Client: Which surface of the YCII-related domain-containing protein does this nanobody cover?

Consultant: A patch of helices and adjoining loops, where methionine, proline and aromatic side chains lie among exposed glycines and polar groups. All structures and binding effects here are computed rather than measured, and may be mistaken.

Client: The target sequence is MTKFIVIYYMPAAVVAQMQSMTPEQMQAGMEPWMKWAEECGDGLVDMGTPLSNGQNVSASGSTPSKREVTGFSILQAEDMAAAQAMLTGHPHFGYGEGCEIEVHESMPMSM

The starting nanobody, numbered sequentially along its chain, is QVQLQESGGGLVQPGGSLRLSCAASGTTISTYGLGWYRQAPGKERELVASITIVDFTKYAESVEGRFTISRDNVKNTLYLQMNSLKPEDTAMYYCRDYTGNSWGQGTQVTVSS

Folding the sequences together gives this model.
């Protein structure tokens, strides 16, 4: 089993729309994520959290990130193809046009 | 595979109303964003209305104020209420899973003048 870092992207226009969610809409949006987590089972290492206030940090200082990163999760699976299959039909795609997922394989360090 | 089945189309006079339904099997509609599209003869398929998994809606300019998209998670069904129908609304209407590549077979709406 290999770990995979899942990064969620959401266009600024979609993020702005989400600012007007009612508590009822926020609760309704959690249900598809809980269903996804159940389907992943032990393959879901960390469901993650929403992310905000991204910063680009360099040797010369920090600026607000222009990357549209809005969340993360951590999966474990046999290989990349299996990890991608776990992301098919993911609830993140349902928030609006341009919502995307990027997944990276974690490289083993001890051996 | 996700299966989508549209119904509720028919022949109606201008100014009339219809309610379209899209039943889903193999998934639940609460998990995904959904939309209604239409295609008139000789034209490209166009978005009519969409609803996100958190119930934000979007409408084509030509139907705004006349059409209403909704879903019933208990019945696992997407709806399109169409009021004040015009001859320009004549088309084959399709539902689509916004997050996937699934389309229904379509239901014909004909507004006779």
């Amino acid at each position: 089993m290999t770990k995979f870092i899942v990064i969620y992207y959401m266009p600024a226009a979609v993020v702005a729309q989400m600012q007007s969610m009612t508590p009822e809409q926020m609760q309704a949006g959690m249900e598809p994520w809980m269903k996804w987590a159940e389907e992943c089972g032990d393959g879901l290492v960390d469901m993650g959290t929403p992310l905000s206030n991204g910063q680009n940090v360099s040797a010369s200082g920090s600026t607000p990130s222009k990357r549209e990163v809005t969340g993360f999760s951590i999966l474990q699976a046999e290989d990349m193809a299996a990890a991608q299959a776990m992301l098919t039909g993911h609830p993140h795609f349902g928030y609006g046009e341009g919502c995307e997922i990027e997944v990276h394989e974690s490289m083993p360090m001890s051996m | 595979q996700v299966q989508l089945q549209e119904s509720g189309g028919g022949l109606v006079q201008p100014g009339g109303s219809l309610r379209l339904s899209c039943a889903a099997s193999g998934t639940t509609i609460s998990t995904y964003g959904l939309g209604w599209y239409r295609q008139a003869p000789g034209k490209e398929r166009e978005l009519v209305a969409s609803i996100t998994i958190v119930d934000f809606t979007k409408y084509a300019e030509s139907v705004e104020g006349r059409f209403t998209i909704s879903r019933d998670n208990v019945k696992n069904t997407l709806y399109l209420q169409m009021n004040s129908l015009k001859p320009e609304d004549t088309a084959m209407y399709y539902c689509r899973d916004y997050t996937g590549n699934s389309w229904g077979q379509g239901t014909q709406v004909t507004v006779s003048s």

How do they meet?

Consultant: The binder's CDR2 makes most of the contact, covering the target's Gln17, Met21, Gln25, Pro91, Gly94 and Tyr95. CDR1 reaches target Pro32 and Gly89, and CDR3 reaches target Phe93 and Gly96. Each variant is compared with the parent sequence, the best design so far.

Client: What does T28S/S30N/V54R do, across CDR1 and CDR2?

Consultant: It is strongly disfavored by the calculation, and no reliable pose emerges. The binder's Thr28 and Ser30 only graze the target, whereas its Val54 rests against target Met21, Gln25 and Tyr95. A long, charged arginine may suit that largely nonpolar spot poorly, though the mutations are not separated.

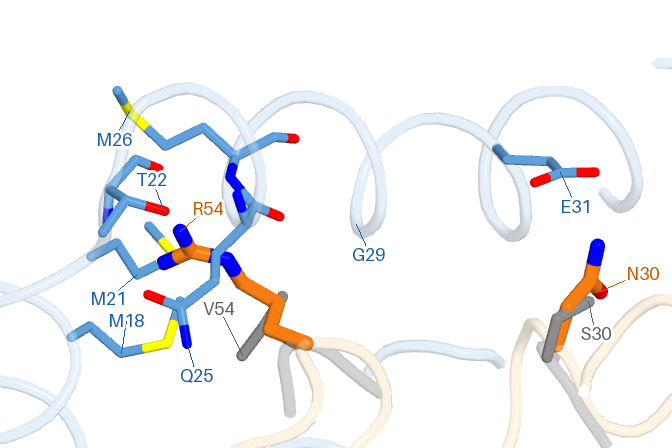
V54R and S30N laid onto the parent's pose near target Met21, Gln25 and Gly29, with old side chains gray, new ones orange and target residues blue. Only one of the repeated predictions is pictured each time, with dashes for its possible hydrogen bonds; a bond that most other predictions lack is treated as absent in the text.

Client: And T31D/I53F, in the same loops?

Consultant: This pair is predicted to be deleterious. In the parent, binder Thr31 touches target Pro32, while binder Ile53 lies on Pro91, Gly94 and Tyr95 and forms a backbone hydrogen bond with Gly94. The variant has no dependable pose, so the cause is unclear.

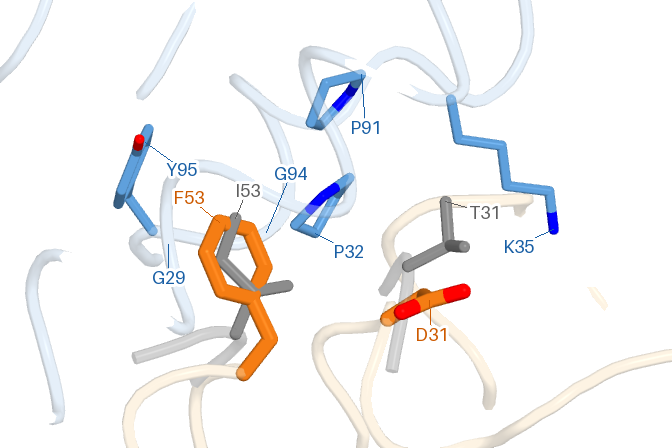
I53F and T31D near target Pro32, Lys35, Gly94 and Tyr95.

Client: What about T52P/Y98D, in CDR2 and CDR3?

Consultant: The calculation strongly disfavors it and cannot place the binder with confidence. Binder Thr52 normally meets target Tyr95, and binder Tyr98 covers Gly96. Proline may distort CDR2, while aspartate replaces a ring with negative charge near the target's Glu97.

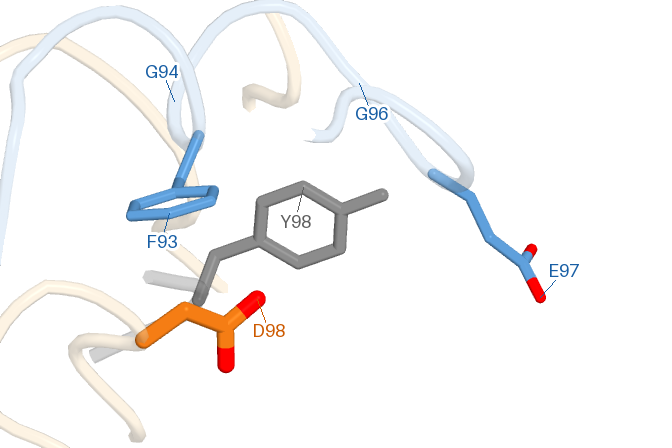
Y98D laid onto the parent's pose near target Phe93, Gly96 and Glu97.

Client: How does Y32V/I53F/Y98H fare, with a mutation in each CDR?

Consultant: It is predicted to be neutral. Binder Phe53 reaches target Gly29 and Pro32 but gives up Pro91 and the backbone bond. The smaller Val32 loses target Gly89, and His98 leaves Gly96 and only brushes Phe93. Gains and losses may cancel, and the parent sequence stays.

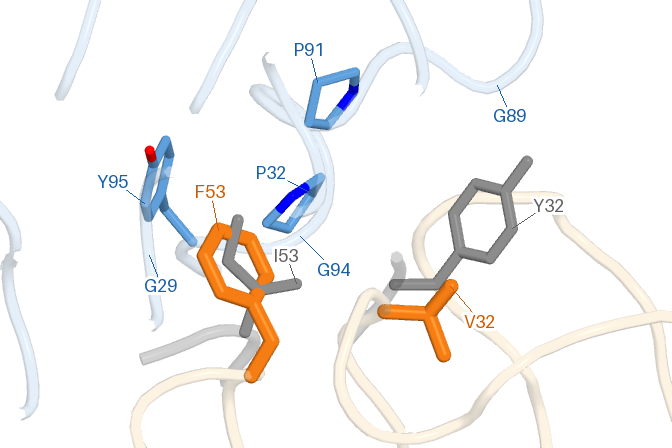
I53F and Y32V near target Gly29, Pro32, Gly89 and Tyr95.

Client: What happens with F56Y/T99L?

Consultant: The predicted effect is strongly deleterious, leaving no trustworthy pose. The binder's Phe56, in CDR2, lies against target Gln17, Met21 and Gln25, and its Thr99, in CDR3, against Phe93. An added hydroxyl could be awkward to bury, or leucine could crowd CDR3.

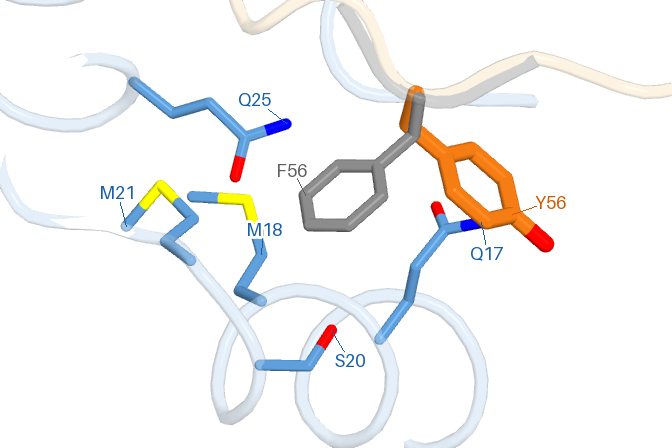
F56Y laid onto the parent's pose near target Gln17, Met21 and Gln25.

Client: And T52R/D55E, both in CDR2?

Consultant: It is heavily disfavored by the calculation, with the binding position unresolved. Binder Asp55 only skims target Gln25, and glutamate keeps its charge. The likelier problem is fitting arginine where the compact Thr52 meets target Tyr95.

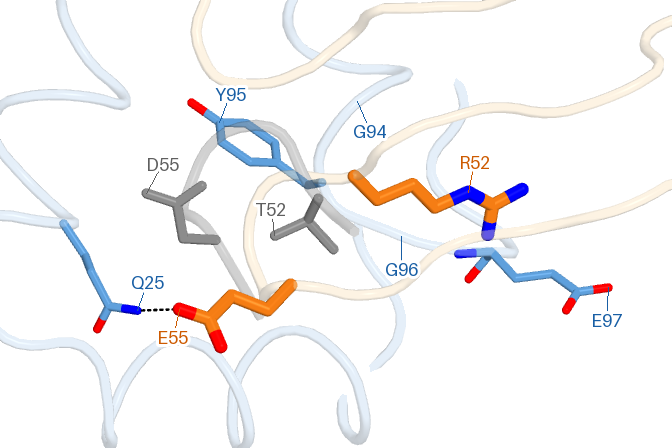
T52R and D55E near target Gln25, Gly94 and Tyr95.

Client: What of T52S/K58R/Y98F, in CDR2 and CDR3?

Consultant: The calculation favors it, making it the new parent sequence. Binder Ser52 still meets target Tyr95, and Arg58 lies against Gln17, where lysine had no steady contact. Phe98 leaves target Gly96 and lightly touches Phe93 and Glu97, while binder Thr99 loses Phe93.

Polar contacts also appear at unchanged binder residues. Arg96 forms a salt bridge with target Glu97, framework Tyr37 hydrogen-bonds to the same glutamate, and the Thr57 backbone bonds to target Gln17. These plausibly explain the gain, though no single mutation can be credited.

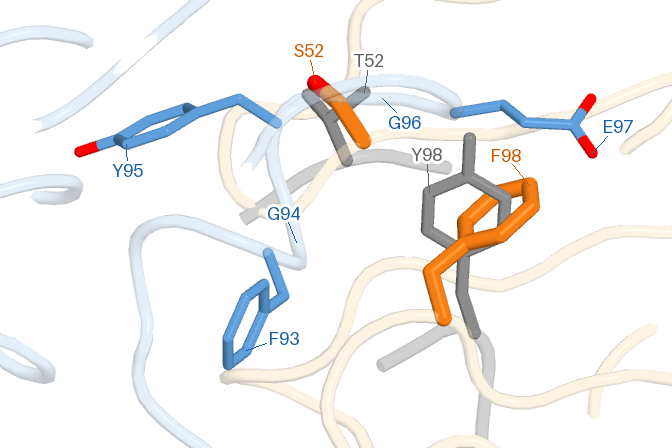
Y98F and T52S near target Phe93, Tyr95 and Glu97.

Client: How about G33D/S52L/F56L, in CDR1 and CDR2?

Consultant: It is predicted to be very deleterious, and no convincing complex forms. Binder Gly33 sits at the edge of target Gly94 and Ser52 against Tyr95, where larger side chains may not fit. Leucine also removes the binder's Phe56 ring from target Gln17, Met18, Met21 and Gln25.

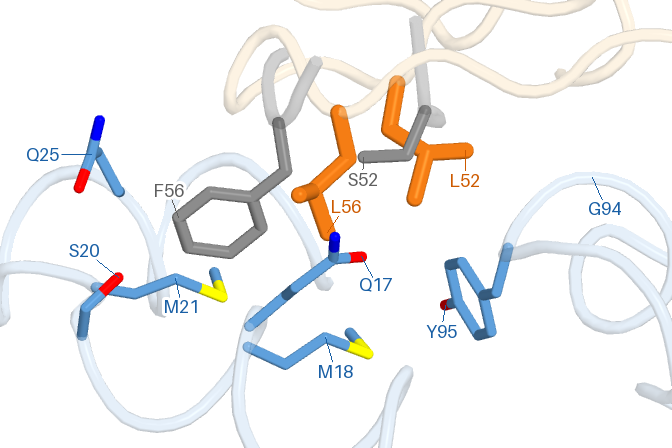
F56L and S52L near target Gln17, Met18, Met21 and Tyr95.

Client: What does R96E/F98L do within CDR3?

Consultant: This variant is strongly disfavored by the calculation, and its pose is uncertain. Binder Arg96 pairs with target Glu97, so reversing its charge probably turns attraction into repulsion. Losing the Phe98 ring, which grazes target Phe93 and Glu97, may contribute.

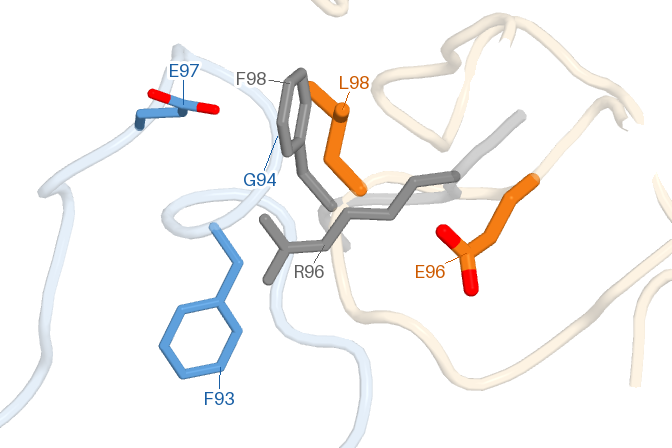
F98L and R96E near target Phe93, Gly94 and Glu97.

Client: And T31D/G100Y, in CDR1 and CDR3?

Consultant: The pair is predicted to be beneficial, and both mutations are carried forward. Binder Asp31 trades threonine's contact with target Pro32 for a salt bridge to Lys35. Tyr100 covers target Thr88 and Gly89, where glycine offered only a glancing touch, and binder Phe98 settles against Glu97. A flat ring suits the exposed backbone of a glycine, so either mutation could help.

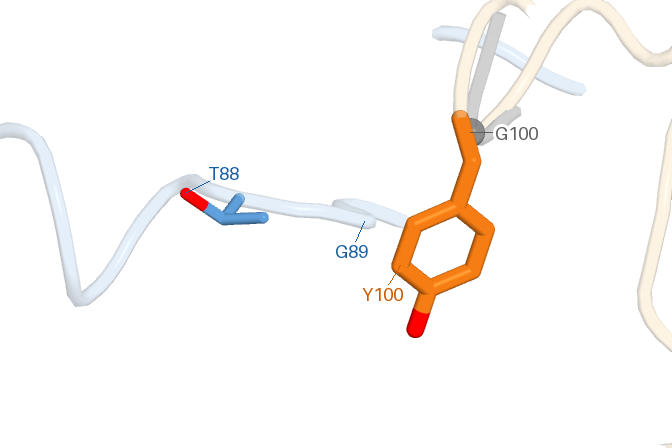
G100Y beside target Thr88 and Gly89.

Client: What about G33N/S52T/F98H, spread over the CDRs?

Consultant: The calculation disfavors it sharply and finds no credible pose. Binder Phe98 now covers target Gly96 and Glu97, which the smaller, more polar histidine may do less well. Still, Thr52 and His98 each appear in earlier posed designs. That casts suspicion on binder Asn33, which may lack room beside target Gly94.

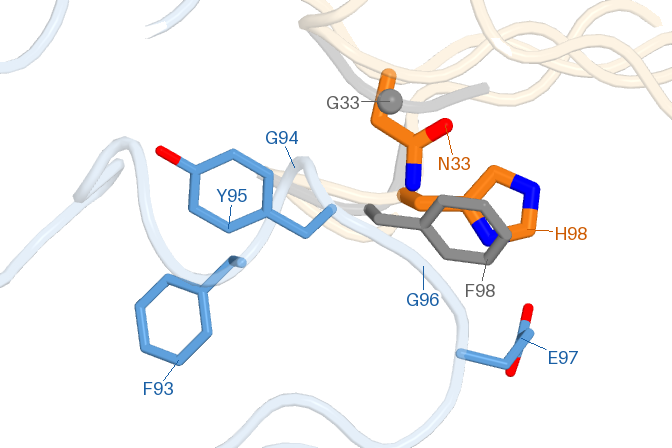
F98H and G33N near target Gly94, Gly96 and Glu97.

Client: How does I53F/T99N fare, in CDR2 and CDR3?

Consultant: It is strongly favored by the calculation and becomes the parent sequence. Binder Phe53 gives up target Pro91 but spans Gly29, Pro32, Gly94 and Tyr95, this time keeping the backbone bond to Gly94. Asn99 touches target Gly89 as threonine did. Binder Asp31 comes to rest on target Pro32, while Val54 loses Tyr95.

The ring bridging two helical stretches is an attractive explanation, but it is not isolated from T99N. Asp31 and Phe53 were disfavored together in the starting design, so their value seems to depend on the surrounding sequence.

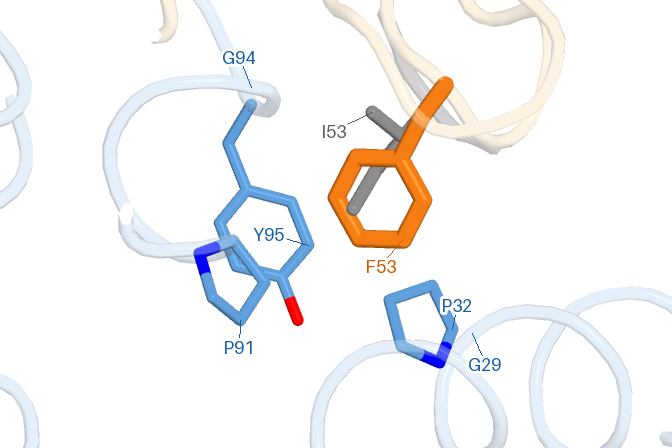
I53F among target Gly29, Pro32, Pro91, Gly94 and Tyr95.

Client: And R58S/Y100T, in those same loops?

Consultant: The prediction is deleterious. Binder Ser58 scarcely reaches target Gln17, and Thr100 loses Thr88 and only skims Gly89. Both shorter side chains cover less surface, and a new hydrogen bond from binder Asn99 to the target's Gly94 backbone apparently does not compensate.

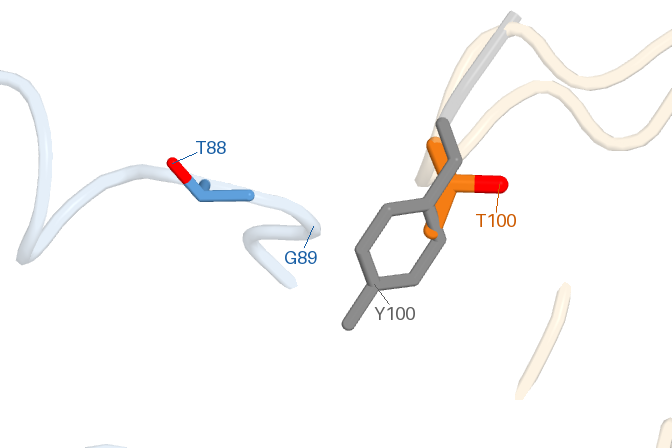
Y100T beside target Thr88 and Gly89.

Client: What happens with D31R/S52T/Y100T?

Consultant: It is predicted to be strongly deleterious. Binder Arg31 still touches target Pro32 but brings positive charge close to Lys35. Thr52 keeps target Tyr95, and Thr100 again loses Thr88. The binder also loses Phe53's backbone bond to Gly94 and Arg58's contact with Gln17. Charge repulsion may add to the cost of removing the tyrosine.

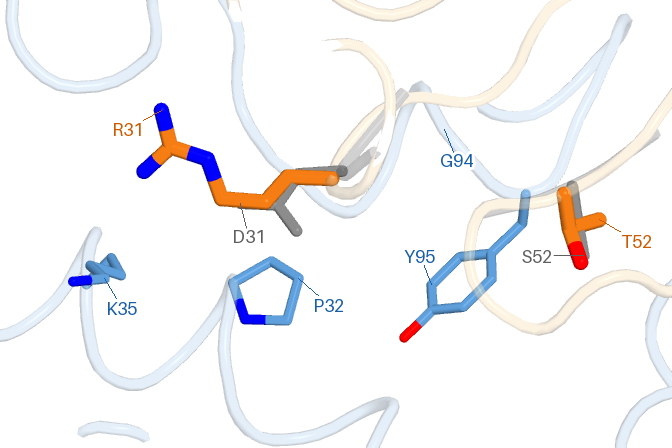
D31R and S52T near target Pro32, Lys35 and Tyr95.

Client: What of F98H/N99I, neighbors in CDR3?

Consultant: The calculation strongly disfavors them. Binder Ile99 extends from target Gly89 to Pro91, Phe93 and Gly94, but His98 holds Gly96 and Glu97 only loosely, and binder Phe53 shifts from Pro32 to Pro91. The extra nonpolar contact may come at the expense of how the neighboring rings sit.

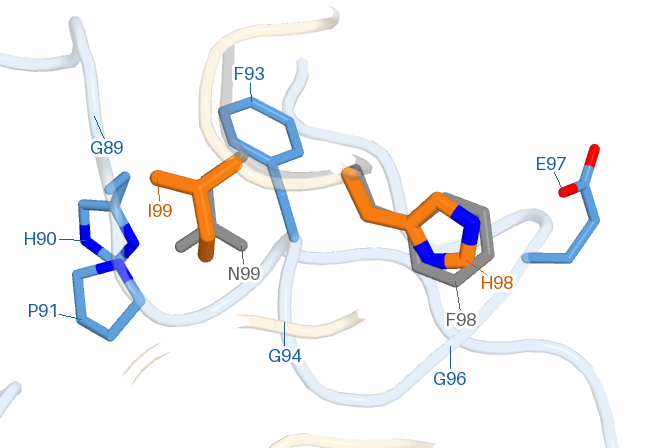
N99I and F98H near target Gly89, Pro91, Phe93 and Glu97.

Client: And V54D/R58N, within CDR2?

Consultant: A large deleterious effect is predicted. Binder Asp54 withdraws from target Met21, a greasy partner better suited to valine. Asn58 hydrogen-bonds to target Gln17, but arginine's packing there and the binder's Thr57 backbone bond both disappear. Placing charge beside methionine is a plausible cost.

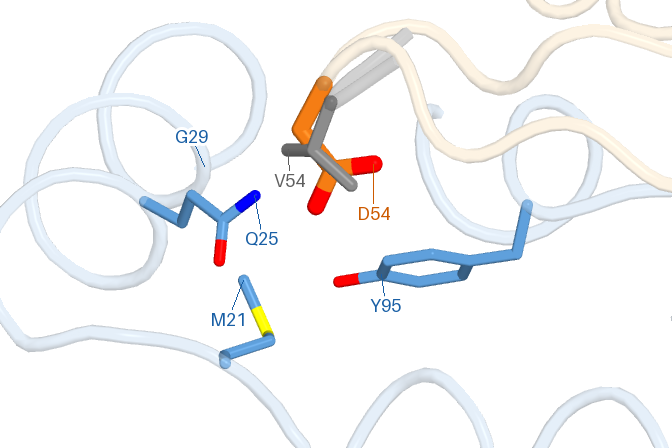
V54D near target Met21, Gln25 and Tyr95.

Client: How about F53S/F98N, in CDR2 and CDR3?

Consultant: It is strongly disfavored by the calculation. Binder Ser53 keeps the backbone bond to target Gly94 but loses Gly29, Pro32 and Tyr95. Asn98 leaves target Glu97, and the framework's Tyr37 and Leu47 stop packing against it. Binder Asn99 gains hydrogen bonds to the target's His90 and Gly94 backbone, but these seem a poor substitute for the rings.

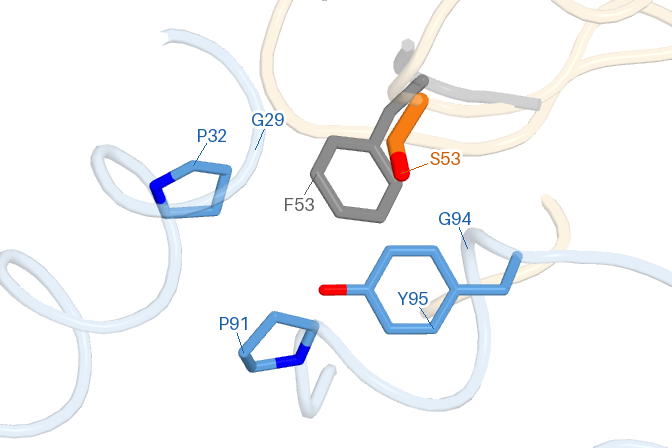
F53S near target Gly29, Pro32, Gly94 and Tyr95.

Client: Which design is best overall?

Consultant: The one carrying T31D/T52S/I53F/K58R/Y98F/T99N/G100Y. It is strongly favored over the start, with a confidently modelled interface.

Its sequence is QVQLQESGGGLVQPGGSLRLSCAASGTTISDYGLGWYRQAPGKERELVASISFVDFTRYAESVEGRFTISRDNVKNTLYLQMNSLKPEDTAMYYCRDFNYNSWGQGTQVTVSS

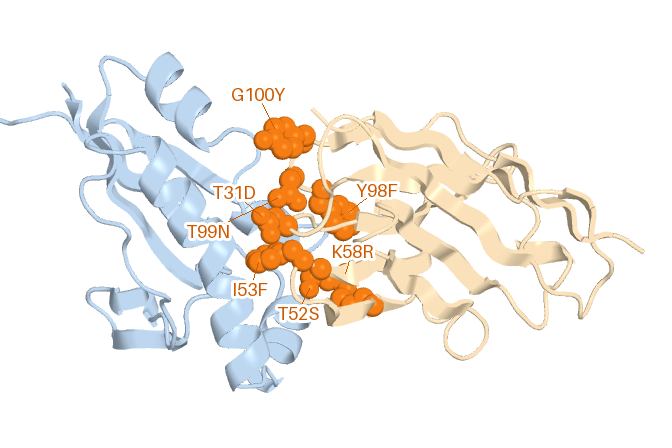
The final complex, with the target pale blue, the binder pale orange and side chains that differ from the start as orange spheres.

Client: What does this target want from a binder?

Consultant: The predictions favor aromatic rings on its glycine-rich surface: binder Phe53 across target Gly29, Pro32, Gly94 and Tyr95, Phe98 on Gly96 and Glu97, and Tyr100 on Thr88 and Gly89. They favor nonpolar Val54 and Phe56 against target Met21, with small residues at binder positions 33 and 52.

Around that packing, they favor binder Arg96 and Tyr37 engaging target Glu97, Arg58 and the Thr57 backbone meeting Gln17, Asn99 beside Gly89, and Asp31 near Lys35, although that last salt bridge is absent from the final model.

They disfavor variants that enlarge binder positions 33 or 52, put charge at 54, shrink the rings, or place like charges near target Lys35 or Glu97. Since the mutations come in groups, each single-position preference remains an inference.